An exposed protein strand poses a double chemical problem: a binder must compete with water for the backbone's hydrogen bonds while accommodating the side chains around it. On the bacterial protein TonB, the site in question combined strands, loops and helical residues, with aromatic, aliphatic and charged groups close together.

The target sequence was: MRLSKISVFFIMGVMTGCASVPLNVYYDHEVTAPATPFNRVKPDYPPSAARNNISGFIVADLVIAENGTVEAINIIESVPSGVFDKNGENAIKKWQYKPARLNGEPVKQYTKVRLDWNI

The starting minibinder, 66 residues long, was: SEMRIRVEIERDEEGYYRAFVTMKERASKDPPRPISWIMRVQLSPAKFKTREEAERAVEEFLRKLQ

Predicted complex (target, then binder):
Amino acid sequence: MRLSKISVFFIMGVMTGCASVPLNVYYDHEVTAPATPFNRVKPDYPPSAARNNISGFIVADLVIAENGTVEAINIIESVPSGVFDKNGENAIKKWQYKPARLNGEPVKQYTKVRLDWNI
Amino acid sequence: SEMRIRVEIERDEEGYYRAFVTMKERASKDPPRPISWIMRVQLSPAKFKTREEAERAVEEFLRKLQ
């Protein structure tokens, strides 16, 4: 058996107890070496926000894959709503990380990032 | 770009410690429109028995960050 990418779905009897949280995605405090940013594409300032002197931020939950790429982006806070989301996502999707490791093996990790746009 | 690092070690009500490292970097070179990102990592294990153990974990993390 390869290093376990074993699914949490080992339970096949009733099929009612299979929660959807993947067991192979870890939080930062569950790994031996957390993912760290390696190459970060800079986000753009939205032109309309820049013209109107609008500052703001987003907070996003990310999943960092075993190869260090951003596999998922979930914006959980956006101020002002909808203003910076697209420019933030466009940059974050191109970011690269040194992947998280659990006992020497690369694993997927949840991480959180905040991007600030200031005038 | 310039990266700043902040270390936080917190004691909880049970007397255990948690360690966090916050990394902030300016993503834009030009004021007056700076863009920055902030990443905060809680270090493993989630609960340290002593402050010294938490500090060692921080030192290890910072050493590997280079």
């Amino acid at each position: 058996m390869r290093l376990s990418k074993i699914s949490v779905f080992f339970i096949m009897g009733v099929m009612t107890g299979c929660a959807s949280v993947p067991l192979n995605v870890y939080y930062d405090h569950e790994v031996t070496a957390p993912a760290t940013p390696f190459n970060r594409v800079k986000p753009d300032y939205p032109p309309s926000a820049a013209r109107n002197n609008i500052s703001g931020f987003i907070v996003a939950d990310l999943v960092i894959a075993e190869n260090g790429t951003v596999e998922a982006i979930n914006i959980i806070e956006s101020v002002p709503s909808g203003v910076f989301d697209k420019n933030g996502e466009n940059a974050i999707k191109k970011w690269q990380y040194k992947p998280a490791r659990l006992n020497g093996e690369p694993v997927k990790q949840y991480t959180k990032v905040r991007l600030d746009w200031n005038i | 770009s310039e990266m700043r690092i902040r270390v936080e070690i917190e004691r909880d009500e049970e007397g255990y410690y948690r360690a966090f490292v916050t990394m902030k970097e300016r993503a834009s070179k030009d004021p007056p429109r700076p863009i920055s990102w902030i990443m905060r990592v809680q270090l493993s294990p989630a609960k340290f028995k002593t402050r010294e153990e938490a500090e060692r974990a921080v030192e290890e993390f910072l050493r590997k960050l280079q």

Every structure and binding outcome described here was computed rather than measured. Each variant was made from the best design so far, called the reference, and compared with it.

The first variant carried the swap W37F in the binder's third strand. The starting design had no reliable pose, so no contacts could be assigned to W37. The predicted binding verdict was unfavorable. The pose remained uncertain, leaving no structural explanation.

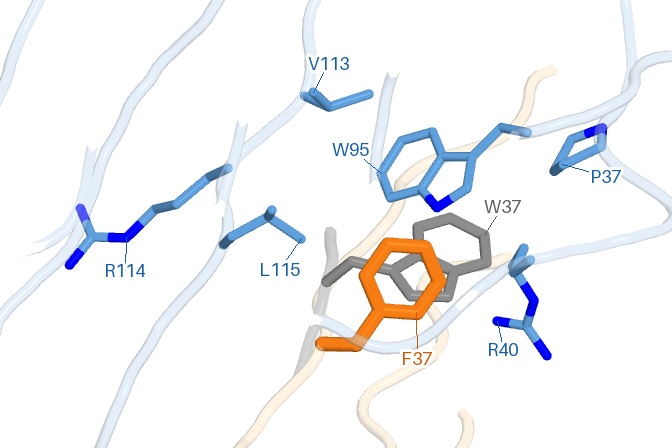
W37F near target R40, W95 and L115, with the old side chain gray, the new one orange and target residues blue. In every panel, a dashed line is a polar contact in that particular model; the text goes by what most predictions agree on, which may be fewer bonds.

The next variant combined A46S in a binder loop with F61A in its helix, both at positions without assignable contacts. When these were introduced, predicted binding declined. No dependable pose emerged, and neither swap could be blamed alone.

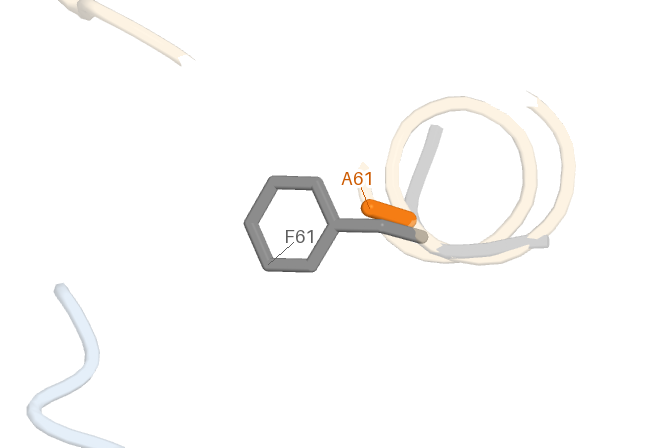
F61A, with the old binder overlaid on the new pose and no target residue close enough to draw.

L43V shortened a loop leucine whose partners were likewise unknown. In silico, it lowered the expected affinity, and the model was too uncertain to show why.

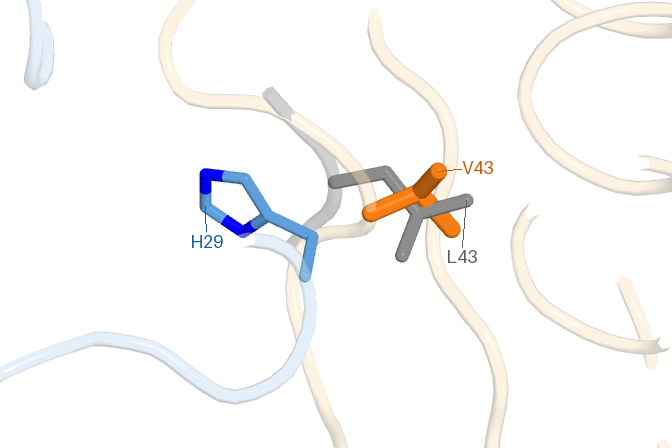
L43V near target H29, with the old binder overlaid on the new pose.

S36R replaced a small third-strand serine, also without defined contacts, with a long cation. The computed verdict was unfavorable, again with no settled pose to interpret.

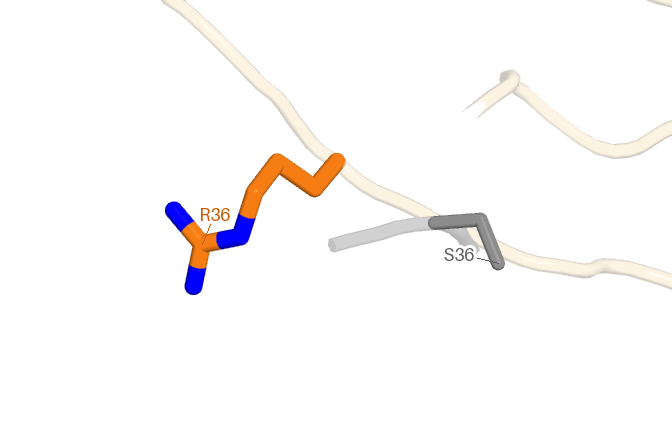
S36R, with the old binder overlaid on the new pose and no target residue within drawing range.

W37V exchanged the still unplaced tryptophan for a small, branched residue. With this swap, predicted binding improved greatly, and the variant became the reference. The binder now had a defined pose, with V37 against target W95. Valine favors strand geometry, and it probably fitted a space that tryptophan and phenylalanine crowded.

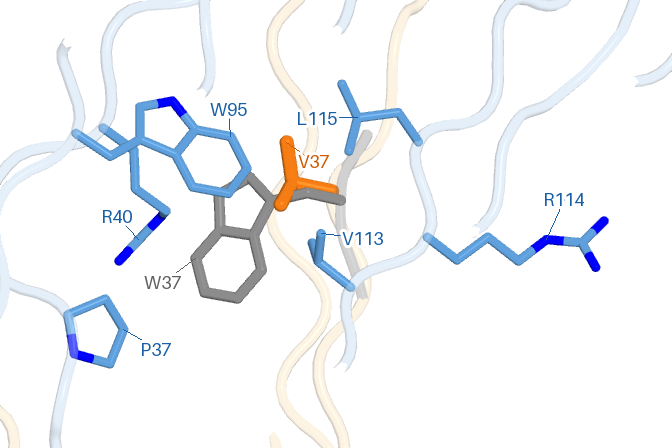
W37V among target R40, W95, V113 and L115.

I35R altered a third-strand isoleucine that nestled against target P43, Y45 and W117. Expected affinity fell sharply, and the binder could no longer be placed reliably. Those rings presumably needed a compact nonpolar partner, whereas burying arginine would mean stripping water from a charge.

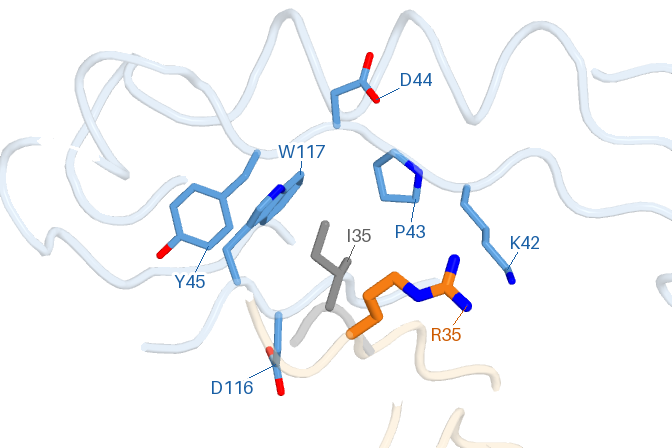
I35R overlaid on the earlier pose, beside target P43, Y45 and W117.

P32K and K64R came together. Binder loop residue P32 grazed target N118 and I119, while K64 in the helix made a backbone hydrogen bond to target K98. The predicted verdict was strongly favorable, and both swaps were carried forward. K32 only brushed I119, while R64 kept the K98 bond and added packing against target A33. Elsewhere, binder K29 gained contact with target K42 and a salt bridge to D44, and binder L65 met target P37. The benefit may have been spread across the interface, and neither swap could claim it alone.

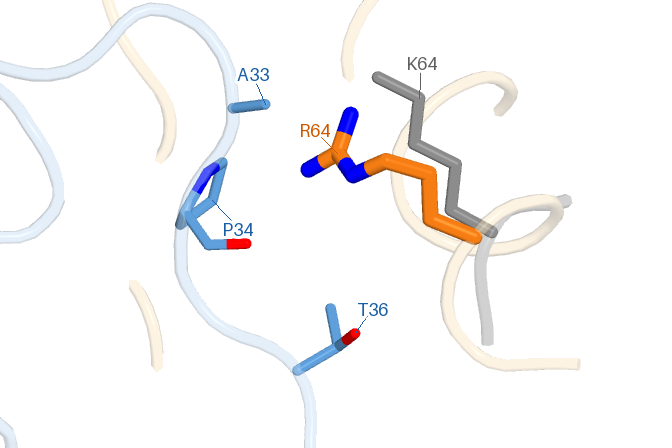
K64R beside target A33, P34 and T36.

E25L replaced a second-strand glutamate that formed a salt bridge with target R40. When it entered the reference, predicted binding declined steeply, and the pose became uncertain. Leucine could offer the arginine neither charge pairing nor a hydrogen bond, which was the likely cost.

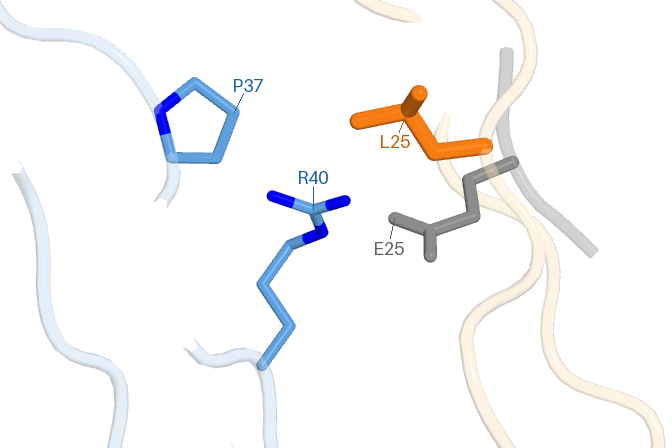
E25L overlaid on the earlier pose, near target P37 and R40.

M23Y, on the same strand, changed a methionine that rested on target P37. In silico, affinity dropped substantially. Y23 still touched P37, but the pose shifted and binder M39 gained contact with target W95. The rigid ring may have displaced the binder where flexible methionine could adapt.

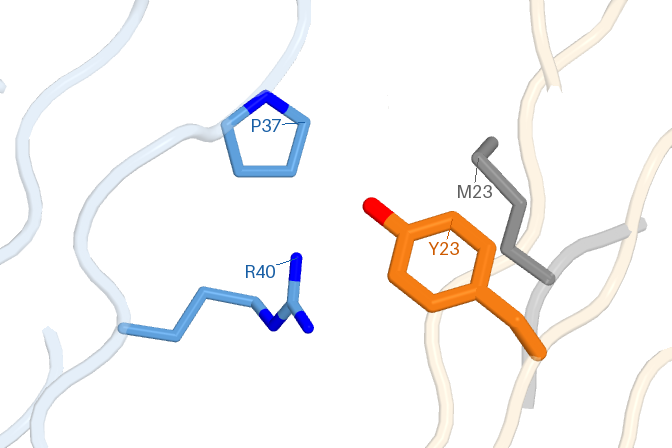
M23Y beside target P37 and R40.

I38L changed a third-strand residue that both lay against target R114 and paired with it backbone to backbone. The predicted verdict was neutral, so the reference stood. L38 kept the hydrogen bond but lost the packing, while binder M39 picked up target Y97. Backbone pairing seemed to matter more here than exact side-chain shape.

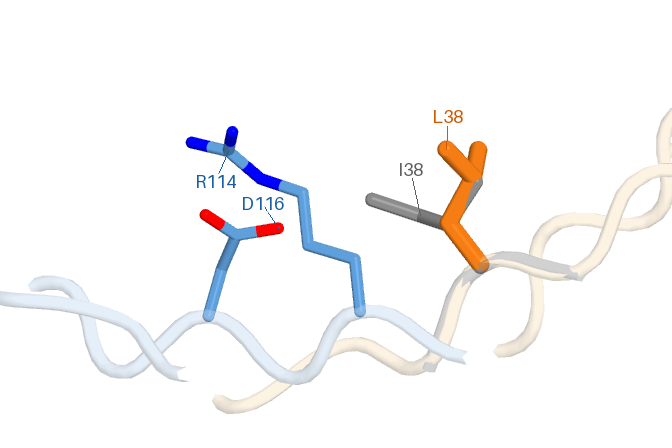
I38L beside target R114 and D116.

R33M removed the charge from a loop residue lying along target Y45, A50 and I119. Modelled binding held steady, and the swap was not kept. M33 retained Y45 and I119, suggesting that arginine had served mainly through its hydrocarbon portion.

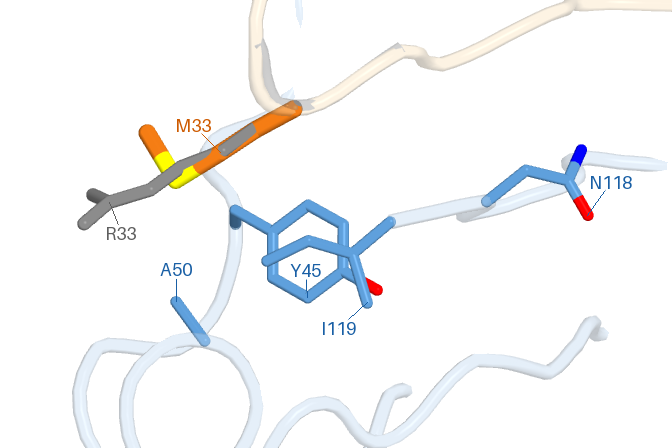
R33M among target Y45, A50, N118 and I119.

M39R was paired with F61T. In the third strand, M39 touched target P37, R40 and V113; in the helix, F61 covered target P34 and T36. Together the swaps greatly lowered expected affinity and left no trustworthy pose. A new cation near target R40, the loss of aromatic packing, or both could have been responsible.

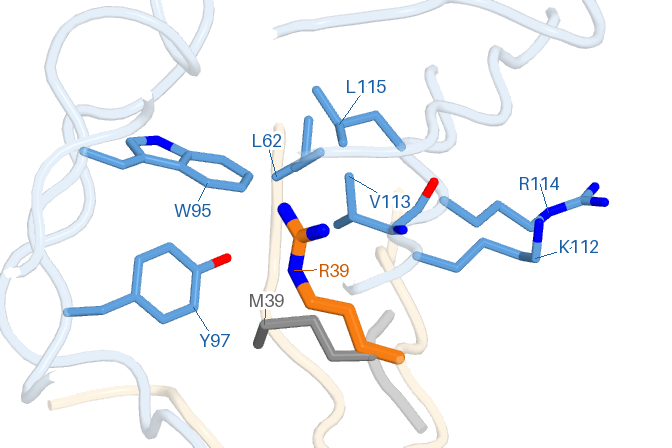
M39R overlaid on the earlier pose, near target W95, Y97 and V113.

M39Q put a neutral amide in place of the same methionine, next to target P37, R40 and V113. The computed verdict was favorable, and this variant became the reference. Q39 stayed against V113 and hydrogen-bonded to target R40, Y97 and T111, while binder V37 gained contact with R40. Glutamine has roughly methionine's reach, and its amide probably satisfied polar groups that methionine could not.

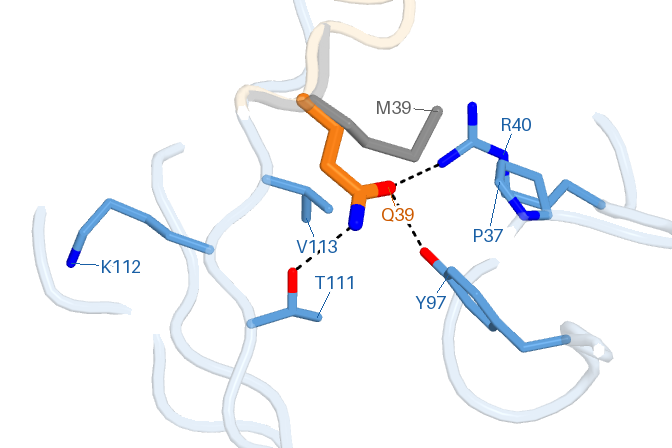
M39Q among target R40, Y97, T111 and V113.

Q42R altered a third-strand glutamine that made backbone hydrogen bonds with target D28 and H29 and leaned on the histidine. With arginine in place, predicted binding was essentially unchanged, and Q42 was retained. The same contacts persisted, plausibly because backbone bonds depend little on which long side chain is attached.

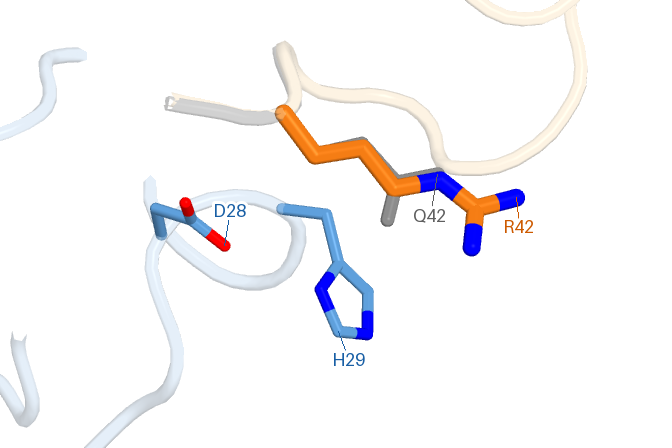
Q42R beside target D28 and H29.

V37Y was combined with F61M. Binder V37 sat against target R40, W95 and L115, and F61 against target P34 and T36. In silico, affinity fell markedly. Yet both positions kept their partners, and Y37 added target P43 and hydrogen bonds to the backbone of V41 and K42, although binder R33 lost target I119. The contacts did not readily explain so large a decline. Crowding at position 37 would fit the other aromatics tried there, but a cost from F61M could not be excluded.

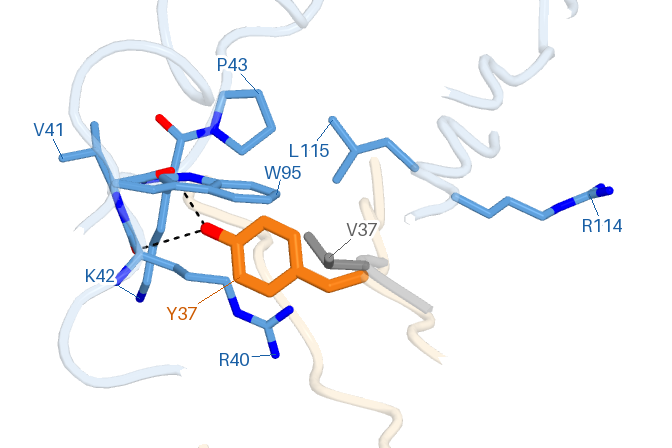
V37Y among target R40, V41, K42, P43, W95 and L115.

K29D reversed the charge of a loop lysine that touched target K42 and formed a salt bridge with D44. The predicted verdict was neutral, and lysine stayed. D29 bridged to K42 instead, while binder P34 lost its packing against target N118. With opposite charges nearby, the target could apparently accommodate either sign.

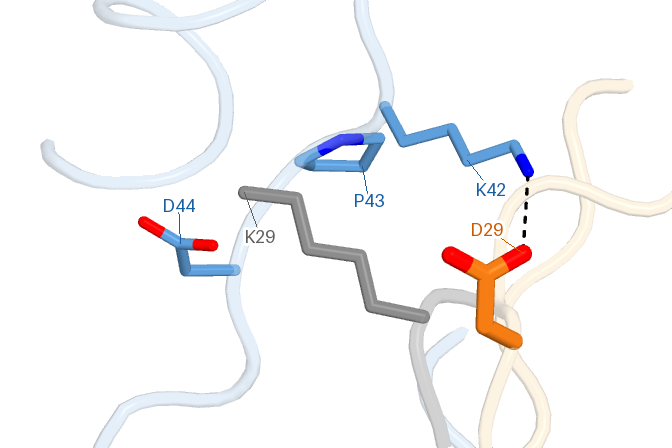
K29D beside target K42, P43 and D44.

E25S shortened the glutamate that paired with target R40. On its introduction, computed binding held about level, and the reference was unchanged. S25 hydrogen-bonded to R40. Set beside the leucine result, this suggested that the position needed a polar partner for the arginine, though not necessarily a charged one.

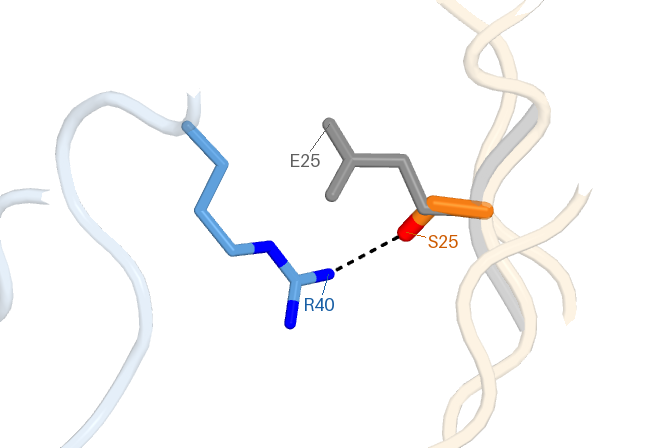
E25S beside target R40.

The best design overall carried P32K, W37V, M39Q and K64R. It had a confidently modelled interface and far better predicted binding than the start.

Its sequence was: SEMRIRVEIERDEEGYYRAFVTMKERASKDPKRPISVIQRVQLSPAKFKTREEAERAVEEFLRRLQ

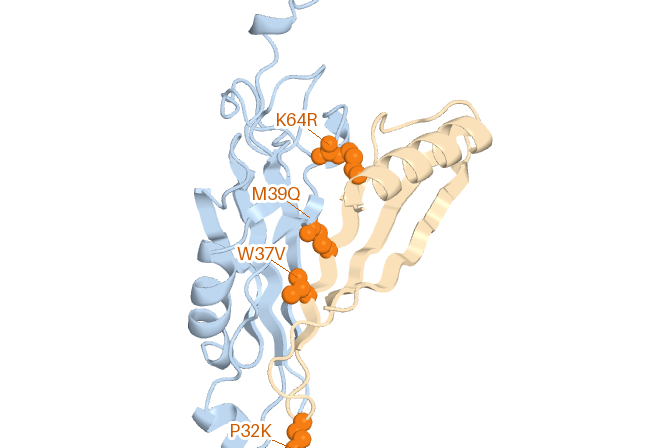
The whole final complex, with the target pale blue, the binder pale orange and side chains that differ from the start as orange spheres.

The predictions favored a binder that paired its backbone with TonB's, through binder P34, S36 and I38 opposite target N118, D116 and R114, and binder Q42 opposite target H29. Along that framework, they favored a nonpolar residue at binder position 35 against target P43, Y45 and W117, a small branched one at 37 against target W95 and L115, and a neutral amide at 39 among target R40, Y97 and T111. Binder position 25 appeared to need a hydrogen-bond acceptor for R40, and 23 fared better with methionine than tyrosine. From the binder's helix, F61, R64 and L65 covered target A33, P34 and T36, although their separate contributions were never isolated.

Binder positions 29, 33, 38 and 42 tolerated the swaps tried. The models argued against aromatic bulk at 37, arginine at 35 and leucine at 25, and, less certainly because those swaps came with others, against arginine at 39 or giving up the ring at 61.